User: The target is a DUF4177 domain-containing protein from Cyanophyceae.

Target sequence: MMQRFEYLTVYANAKGEYQTSTGIWRNMNHLGDLGWELISVVNDSSELVAFFKRSLPSDNQIIESDRS

Starting antibody Fv, with its heavy (HC) and light (LC) chains each numbered sequentially: VH: EVQLVQSGAEVKKPGSSVKVSCKASGGSSSLYVLSWVRQAPGQGLEWMGGIDSVEGTINYAQKFQGRVTITADESTSTAYMELSSLRSEDTAVYYCARESYVPYGYALESWGQGTLVTVSS VL: NFMLTQPHSVSESPGKTVTISCTRSSGSISSTWVYWYQQRPGSAPTTVIYRNTNRASGVPDRFSGSIDSSSNSASLTISGLKTEDEADYYCQSADSTDYILVFGGGTKLTVL

Co-folded model of the target and the binder:
Amino acid sequence: MMQRFEYLTVYANAKGEYQTSTGIWRNMNHLGDLGWELISVVNDSSELVAFFKRSLPSDNQIIESDRS
Amino acid sequence: EVQLVQSGAEVKKPGSSVKVSCKASGGSSSLYVLSWVRQAPGQGLEWMGGIDSVEGTINYAQKFQGRVTITADESTSTAYMELSSLRSEDTAVYYCARESYVPYGYALESWGQGTLVTVSS
Amino acid sequence: NFMLTQPHSVSESPGKTVTISCTRSSGSISSTWVYWYQQRPGSAPTTVIYRNTNRASGVPDRFSGSIDSSSNSASLTISGLKTEDEADYYCQSADSTDYILVFGGGTKLTVL
């Protein structure tokens, strides 16, 4: 069975914060508490960009579908 | 590019409820932050509420608190908005709109086609 | 929370410049991002400006966004007006503490 992930890209800073959708800075621990795992941080000129992933539920428990 | 496809138009009686669906497909099908915005005939855009699937939060505009329920099913990439105790002034086009967290698209970057809900006796 | 006030309508001739204001009633206009949307009749809105000043993909250089902290307002400026710019324009901002979005009342731009 294949492990599936969803991905998130956010602005980050050296204080360990990410930028929310409304422009507010929040501690990355908040994302960690929600199951997001930091993968990488890259420097894009004057901005830090952070990549996170989070596991999706395993599809092997939901493979069987009776729909037609 | 992501596409948001909404359920079809509905005609409702006062006092009933309506549930509108919004399915994300193509591109990234993650819901991220999805808002519901309505527009009554000849009127402006009015934010009703939204669900942030990244941070696991749901927020409603005060005007709709108690009458609107927003839910999401990430396994089907579908969000729902249910508005109860319908009145004639709830007649409007209801839009879903998605905002991703990607650095270049924090706006309501994708909009559904709209769902006309008509409330008449 | 707060309101965003826009002029109800503005009009101007092709080739001229128009500015649409968006004034925040309480709290600072600079506390969260301001966005601008264009809506043509019968269509869903589309993004013109994101994060105060950035043009969305495909938006011509003649569209610009700005913030004026002294008047607690944002502005959308359209230079070199074309008839295709005739549409409704909405500003949008958010509450600084939660994801609560507020739209301006909208401005109908007529290009005479």
């Amino acid at each position: 069975m294949m492990q599936r992930f969803e991905y998130l890209t956010v602005y980050a800073n050296a204080k360990g914060e990410y930028q929310t959708s409304t422009g507010i800075w929040r501690n990355m621990n908040h994302l960690g508490d929600l199951g997001w795992e930091l993968i990488s941080v890259v420097n894009d000129s004057s901005e830090l960009v952070a990549f996170f992933k989070r596991s999706l539920p395993s599809d092997n428990q939901i493979i069987e579908s009776d729909r037609s | 590019e992501v596409q948001l496809v909404q359920s079809g138009a509905e005609v409702k009686k006062p006092g009933s409820s309506v549930k509108v669906s919004c399915k994300a497909s193509g591109g990234s099908s993650s819901l991220y932050v999805l808002s519901w915005v309505r527009q009554a005939p000849g009127q402006g855009l009015e934010w009703m509420g939204g669900i942030d699937s990244v941070e696991g939060t749901i927020n409603y505009a005060q005007k709709f608190q108690g009458r609107v329920t927003i839910t999401a099913d990430e396994s089907t990439s579908t969000a729902y908005m249910e508005l109860s105790s319908l009145r004639s002034e709830d007649t409007a086009v209801y839009y879903c709109a998605r905002e991703s967290y990607v650095p270049y698209g924090y706006a309501l970057e994708s909009w559904g086609q709209g769902t006309l809900v008509t409330v008449s006796s | 929370n707060f309101m965003l006030t826009q002029p109800h309508s503005v009009s101007e001739s092709p080739g001229k410049t128009v500015t649409i204001s968006c004034t925040r009633s309480s709290g600072s206009i600079s506390s969260t991002w301001v966005y601008w949307y264009q809506q043509r009749p019968g269509s869903a809105p589309t993004t013109v400006i994101y994060r105060n000043t950035n043009r969305a993909s495909g938006v011509p250089d003649r569209f610009s966004g700005s913030i004026d902290s002294s008047s607690n307002s944002a502005s959308l400026t359209i230079s070199g007006l074309k008839t295709e710019d005739e549409a409704d324009y909405y500003c949008q901002s958010a509450d600084s503490t939660d994801y609560i979005l507020v739209f301006g009342g909208g401005t109908k731009l007529t290009v005479l």

All structures and binding effects discussed here are computed predictions, not measurements.

The first trial is HC Glu55→Asp in CDR-H2. The glutamate forms a salt bridge with target Arg26, hydrogen-bonds to target Tyr18 and rests against target His30. Does the substitution improve recognition of the target?

Expert: No, predicted recognition worsens, and no reliable binding pose emerges. Aspartate keeps the charge but is one methylene shorter, so it may not reach those partners. The starting design remains the template.

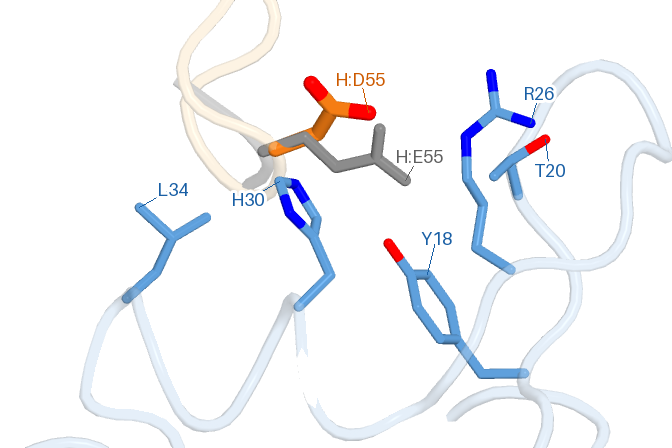
HC Glu55→Asp, with the old side chain gray, the new one orange, and target Tyr18, Thr20, Arg26, His30 and Leu34 blue. These views use one predicted model apiece and draw its polar contacts as dashes; a bond that most other predictions lack is treated as absent in the text.

User: In CDR-L3, LC Tyr99 lies against target Thr22. Does LC Tyr99→Asn give better affinity than the template has?

Expert: No, predicted affinity is about equal, so the template stays. Asparagine only grazes target Thr22, and the pose shifts. HC Tyr32 leaves target Leu8, but new contacts may compensate: HC Tyr104 meets target Val49, and LC Ser96 meets target Ile24.

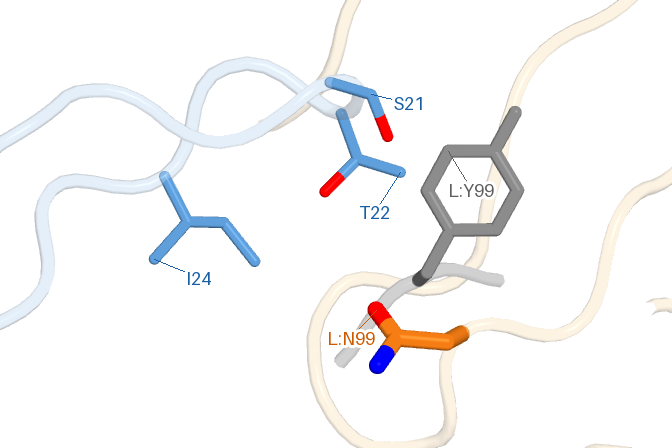
LC Tyr99→Asn beside target Ser21, Thr22 and Ile24.

User: HC Gly56 in CDR-H2 has no consistent target contact. Would you expect HC Gly56→Glu to destabilise the complex?

Expert: No, the complex is predicted to be stabilised, and this variant becomes the template. In a shifted pose, the glutamate lies against target Leu34 and forms a salt bridge with target Arg54. Its methylenes and carboxylate probably exploit a hydrophobic patch and a positive charge beyond glycine's reach.

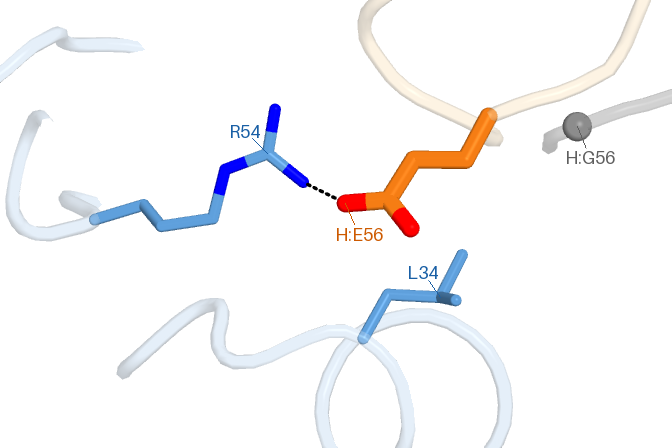
HC Gly56→Glu with target Leu34 and Arg54.

User: HC Glu55→Gly removes the side chain that meets target Tyr18, Arg26 and His30. Does the antibody bind better with it?

Expert: No, modelled binding is worse, with no dependable pose, so glutamate stays. Together with the aspartate result, this suggests that the site needs an acidic group with enough reach.

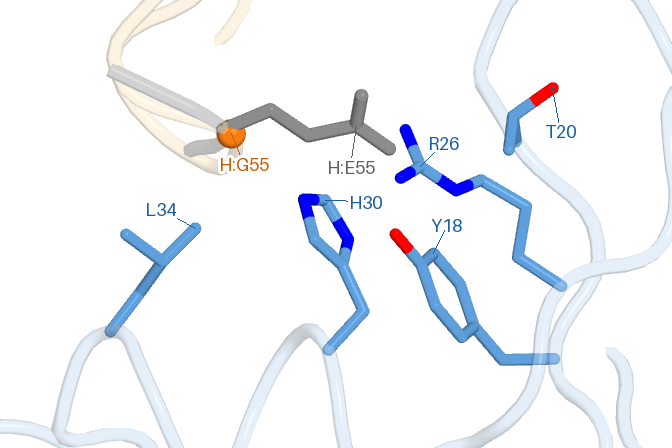
HC Glu55→Gly with target Tyr18, Arg26 and His30.

User: HC Val54 in CDR-H2 nestles against target Leu8 and Trp36, and its backbone hydrogen-bonds to that tryptophan. Would you keep HC Val54→Leu or drop it?

Expert: Drop it; predicted binding suffers, and the pose becomes uncertain. Leucine is also hydrophobic, but its longer side chain may crowd this patch.

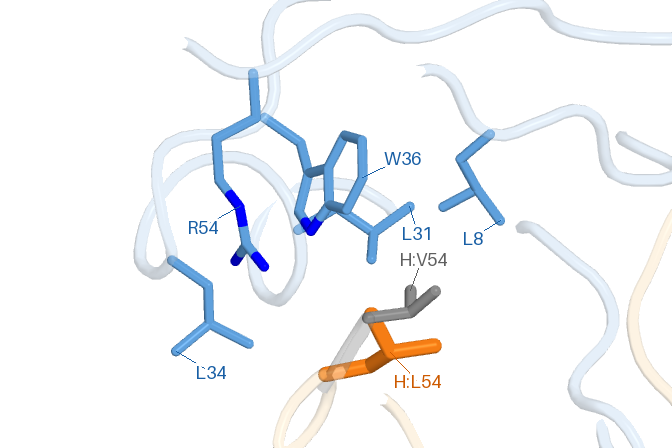
HC Val54→Leu among target Leu8, Leu31, Leu34, Trp36 and Arg54.

User: LC Tyr99→Ile replaces the ring resting on target Thr22. Is it predicted to strengthen or weaken binding?

Expert: Neither; predicted binding stays about the same, and the template is unchanged. The pose shifts, with isoleucine just brushing target Thr22 and Arg26. Since asparagine is also tolerated, the ring seems to contribute little at this stage.

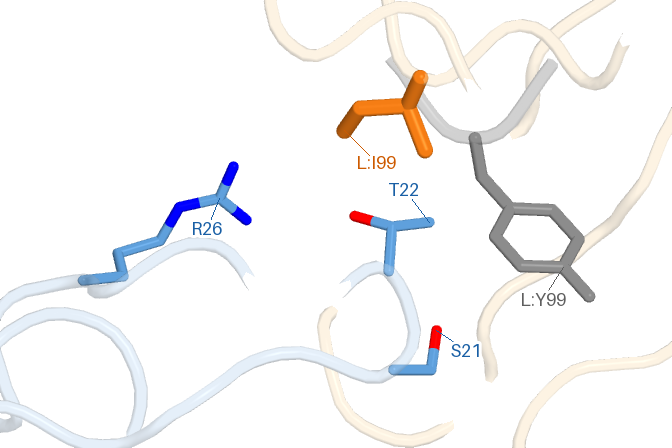
LC Tyr99→Ile near target Ser21, Thr22 and Arg26.

User: HC Ser53 in CDR-H2 hydrogen-bonds through its backbone to target Arg54. Does HC Ser53→Thr improve recognition?

Expert: Yes, predicted recognition improves, and threonine joins the template. The backbone bond persists, and framework residue HC Glu74 gains a salt bridge with target Arg54. Threonine's branched side chain may help indirectly by steadying the loop.

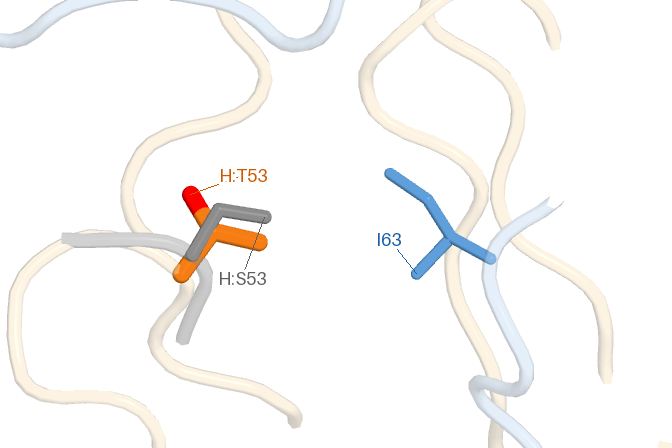
HC Ser53→Thr with target Ile63.

User: HC Val54→Ile alters the valine lying against target Leu8 and Trp36. Does it give better affinity than the template has?

Expert: No, predicted affinity is poorer, so valine stays. Isoleucine keeps the same packing and backbone bond, and HC Pro103 gains a backbone hydrogen bond to target Tyr11, so the contacts don't explain the loss. As with leucine, the extra bulk may fit poorly.

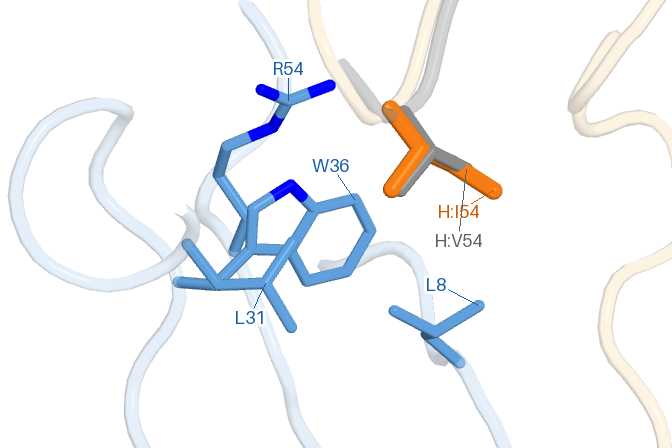
HC Val54→Ile among target Leu8, Leu31, Trp36 and Arg54.

User: In CDR-H3, HC Pro103 sits against target Tyr11. Would you expect HC Pro103→Val to destabilise the complex?

Expert: No, the complex is predicted to be greatly stabilised, making this the new template. The pose shifts, and valine lies along target Thr9, Val10 and Tyr11. Its neighbour HC Tyr104 gains contacts with target Leu8 and Val10, plus a backbone-to-backbone hydrogen bond with target Thr9. HC Tyr32 lets go of target Tyr7 and Leu8, while HC Glu74 escapes the like charge of target Glu6. Removing proline's ring probably frees the loop to pair with the target strand.

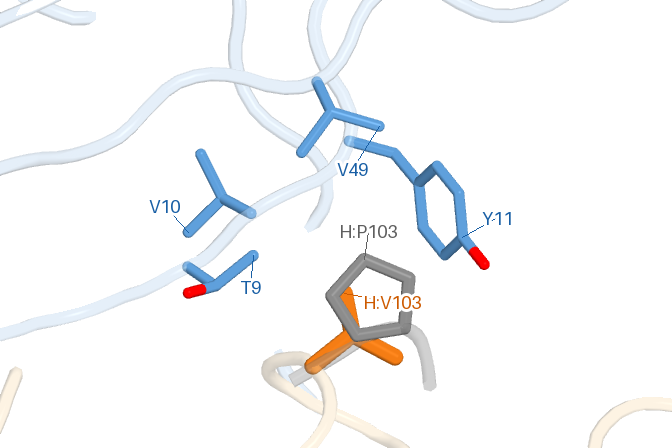
HC Pro103→Val with target Thr9, Val10, Tyr11 and Val49.

User: LC Ser31 in CDR-L1 only grazes target Ile24. Does the antibody bind better with LC Ser31→Arg?

Expert: No, computed binding is about the same, and serine stays. Arginine merely skims target Gly23 and Ile24, apparently finding no partner for its charge.

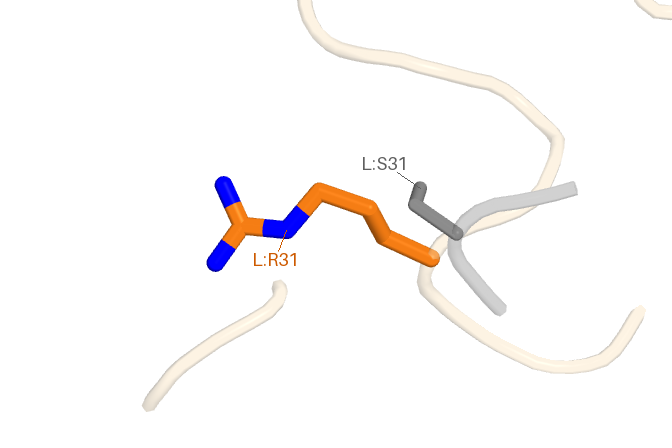
LC Ser31→Arg, with no target residue near enough to draw.

User: LC Trp33 in CDR-L1 leans on target Gln19 and Gly23 and shares a backbone-to-backbone hydrogen bond with target Thr22. Would you keep LC Trp33→Asn or drop it?

Expert: Either way; predicted binding hardly moves, and the template retains tryptophan. Asparagine loses the packing but preserves the hydrogen bond, while HC Val54 gains a backbone bond to target Arg54. The main chain may matter more here than the large ring.

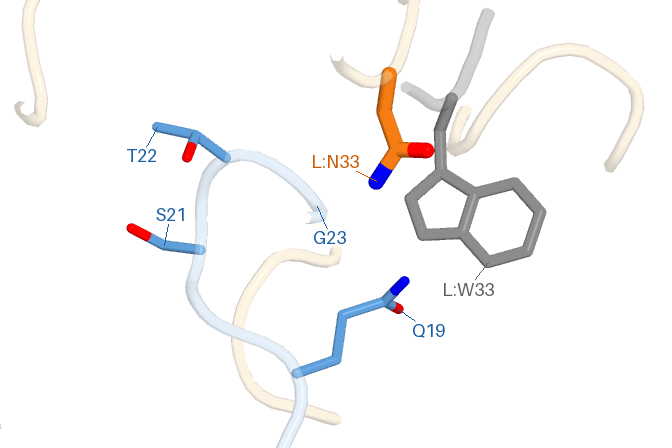
LC Trp33→Asn beside target Gln19, Ser21, Thr22 and Gly23.

User: HC Asp52 in CDR-H2 makes only glancing contact with target Ser21. Is HC Asp52→Asn predicted to strengthen or weaken binding?

Expert: It is predicted to weaken binding sharply, so aspartate stays. Asparagine has no lasting target contact, and the pose shifts. HC Tyr104 loses its hold on target Leu8, Thr9 and Val10, and HC Glu74 again approaches target Glu6. New hydrogen bonds from HC Ser30 and HC Tyr32 apparently cannot compensate. The aspartate may help organise the binding loops.

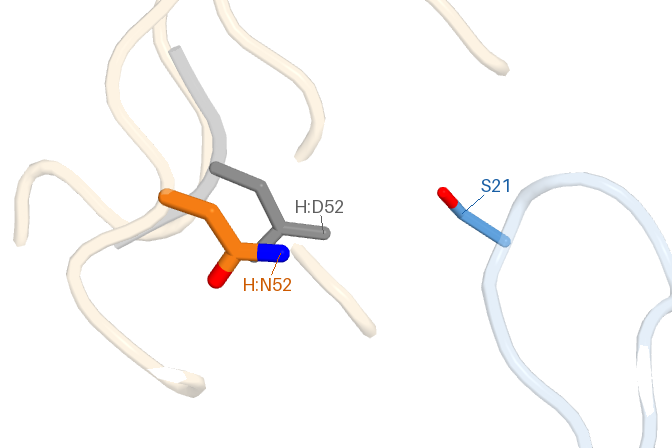
HC Asp52→Asn near target Ser21.

User: HC Gly105 in CDR-H3 lightly brushes target Ser21. Does HC Gly105→Tyr improve recognition?

Expert: No, predicted recognition worsens greatly, and glycine stays. Tyrosine finds no stable partner on the target. In the altered pose, HC Tyr104 loses target Leu8 and its backbone bond with target Thr9, and HC Glu55 no longer rests against target Tyr18. The loop probably needs glycine's small size or backbone freedom.

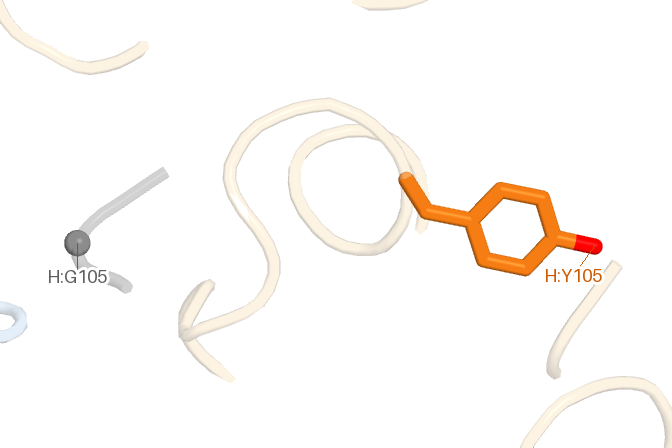
HC Gly105→Tyr, with the old binder overlaid on the new pose and no target residue close enough to draw.

User: LC Thr97 in CDR-L3 makes a backbone hydrogen bond to target Arg26. Does LC Thr97→Ser give better affinity than the template has?

Expert: No, predicted affinity is about equal, so threonine stays. Serine makes only faint contact with target Arg26, suggesting that the lost bond contributes little.

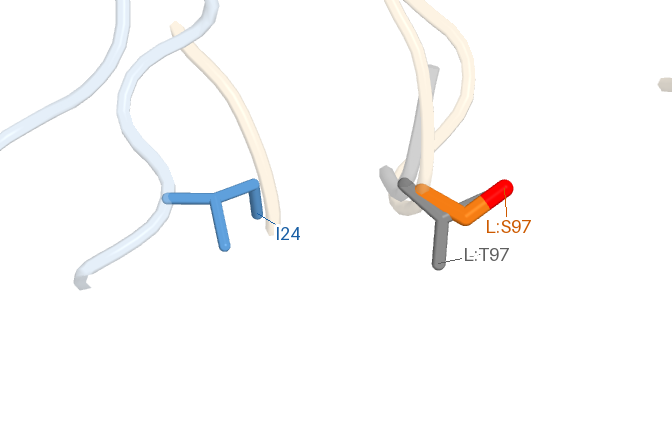
LC Thr97→Ser with target Ile24.

User: HC Tyr104 in CDR-H3 contacts target Leu8, Val10, Tyr18, Thr20 and Ser21, and pairs its backbone with target Thr9. Would you expect HC Tyr104→Gln to destabilise the complex?

Expert: Yes, the complex is predicted to be severely destabilised, so tyrosine stays. Glutamine holds no consistent target contact. The pose shifts, with LC Arg51 losing its packing against target Tyr11 and LC Tyr99 leaving target Ser21, although HC Tyr101 picks up target Leu8. A flexible polar side chain probably cannot replace the broad ring across these strands.

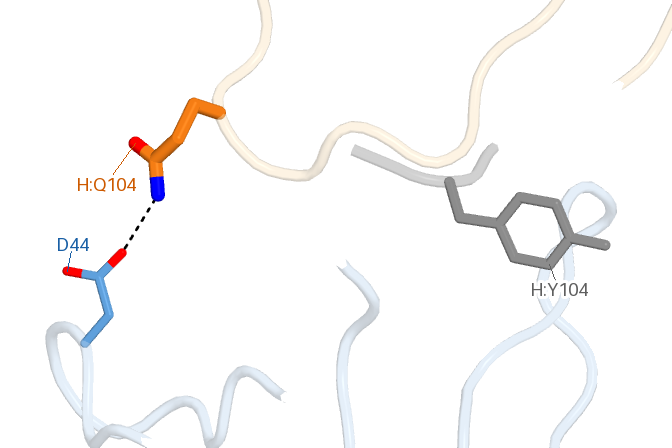
HC Tyr104→Gln with target Asp44, the old binder overlaid on the new pose.

User: Which design is best overall?

Expert: The one combining HC Ser53→Thr, HC Gly56→Glu and HC Pro103→Val. It is predicted to bind far better than the starting design, with a confidently modelled interface.

Final sequence: VH: EVQLVQSGAEVKKPGSSVKVSCKASGGSSSLYVLSWVRQAPGQGLEWMGGIDTVEETINYAQKFQGRVTITADESTSTAYMELSSLRSEDTAVYYCARESYVVYGYALESWGQGTLVTVSS VL: NFMLTQPHSVSESPGKTVTISCTRSSGSISSTWVYWYQQRPGSAPTTVIYRNTNRASGVPDRFSGSIDSSSNSASLTISGLKTEDEADYYCQSADSTDYILVFGGGTKLTVL

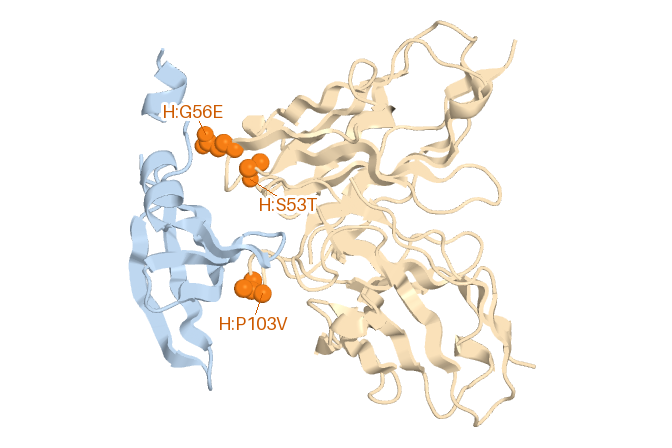
The final complex, with the target pale blue, the binder pale orange and the substituted side chains as orange spheres.

User: What does this target want from a binder?

Expert: The predictions favor an interface carried by CDR-H2 and CDR-H3. In CDR-H2, they favor threonine at HC 53, compact valine at HC 54 against target Leu8 and Trp36, and glutamates at HC 55 and HC 56 to reach target Arg26 and Arg54, respectively. In CDR-H3, they favor valine over proline at HC 103 and an aromatic tyrosine at HC 104, lying along the target strand from Leu8 to Tyr11.

They argue against enlarging HC Val54, shortening HC Glu55 or removing the ring of HC Tyr104. They also favor retaining acidic HC Asp52 and tiny HC Gly105, although both hardly contact the target. The light chain, gathered around target Thr22, appears more tolerant: none of the substitutions tried there appreciably changes predicted binding.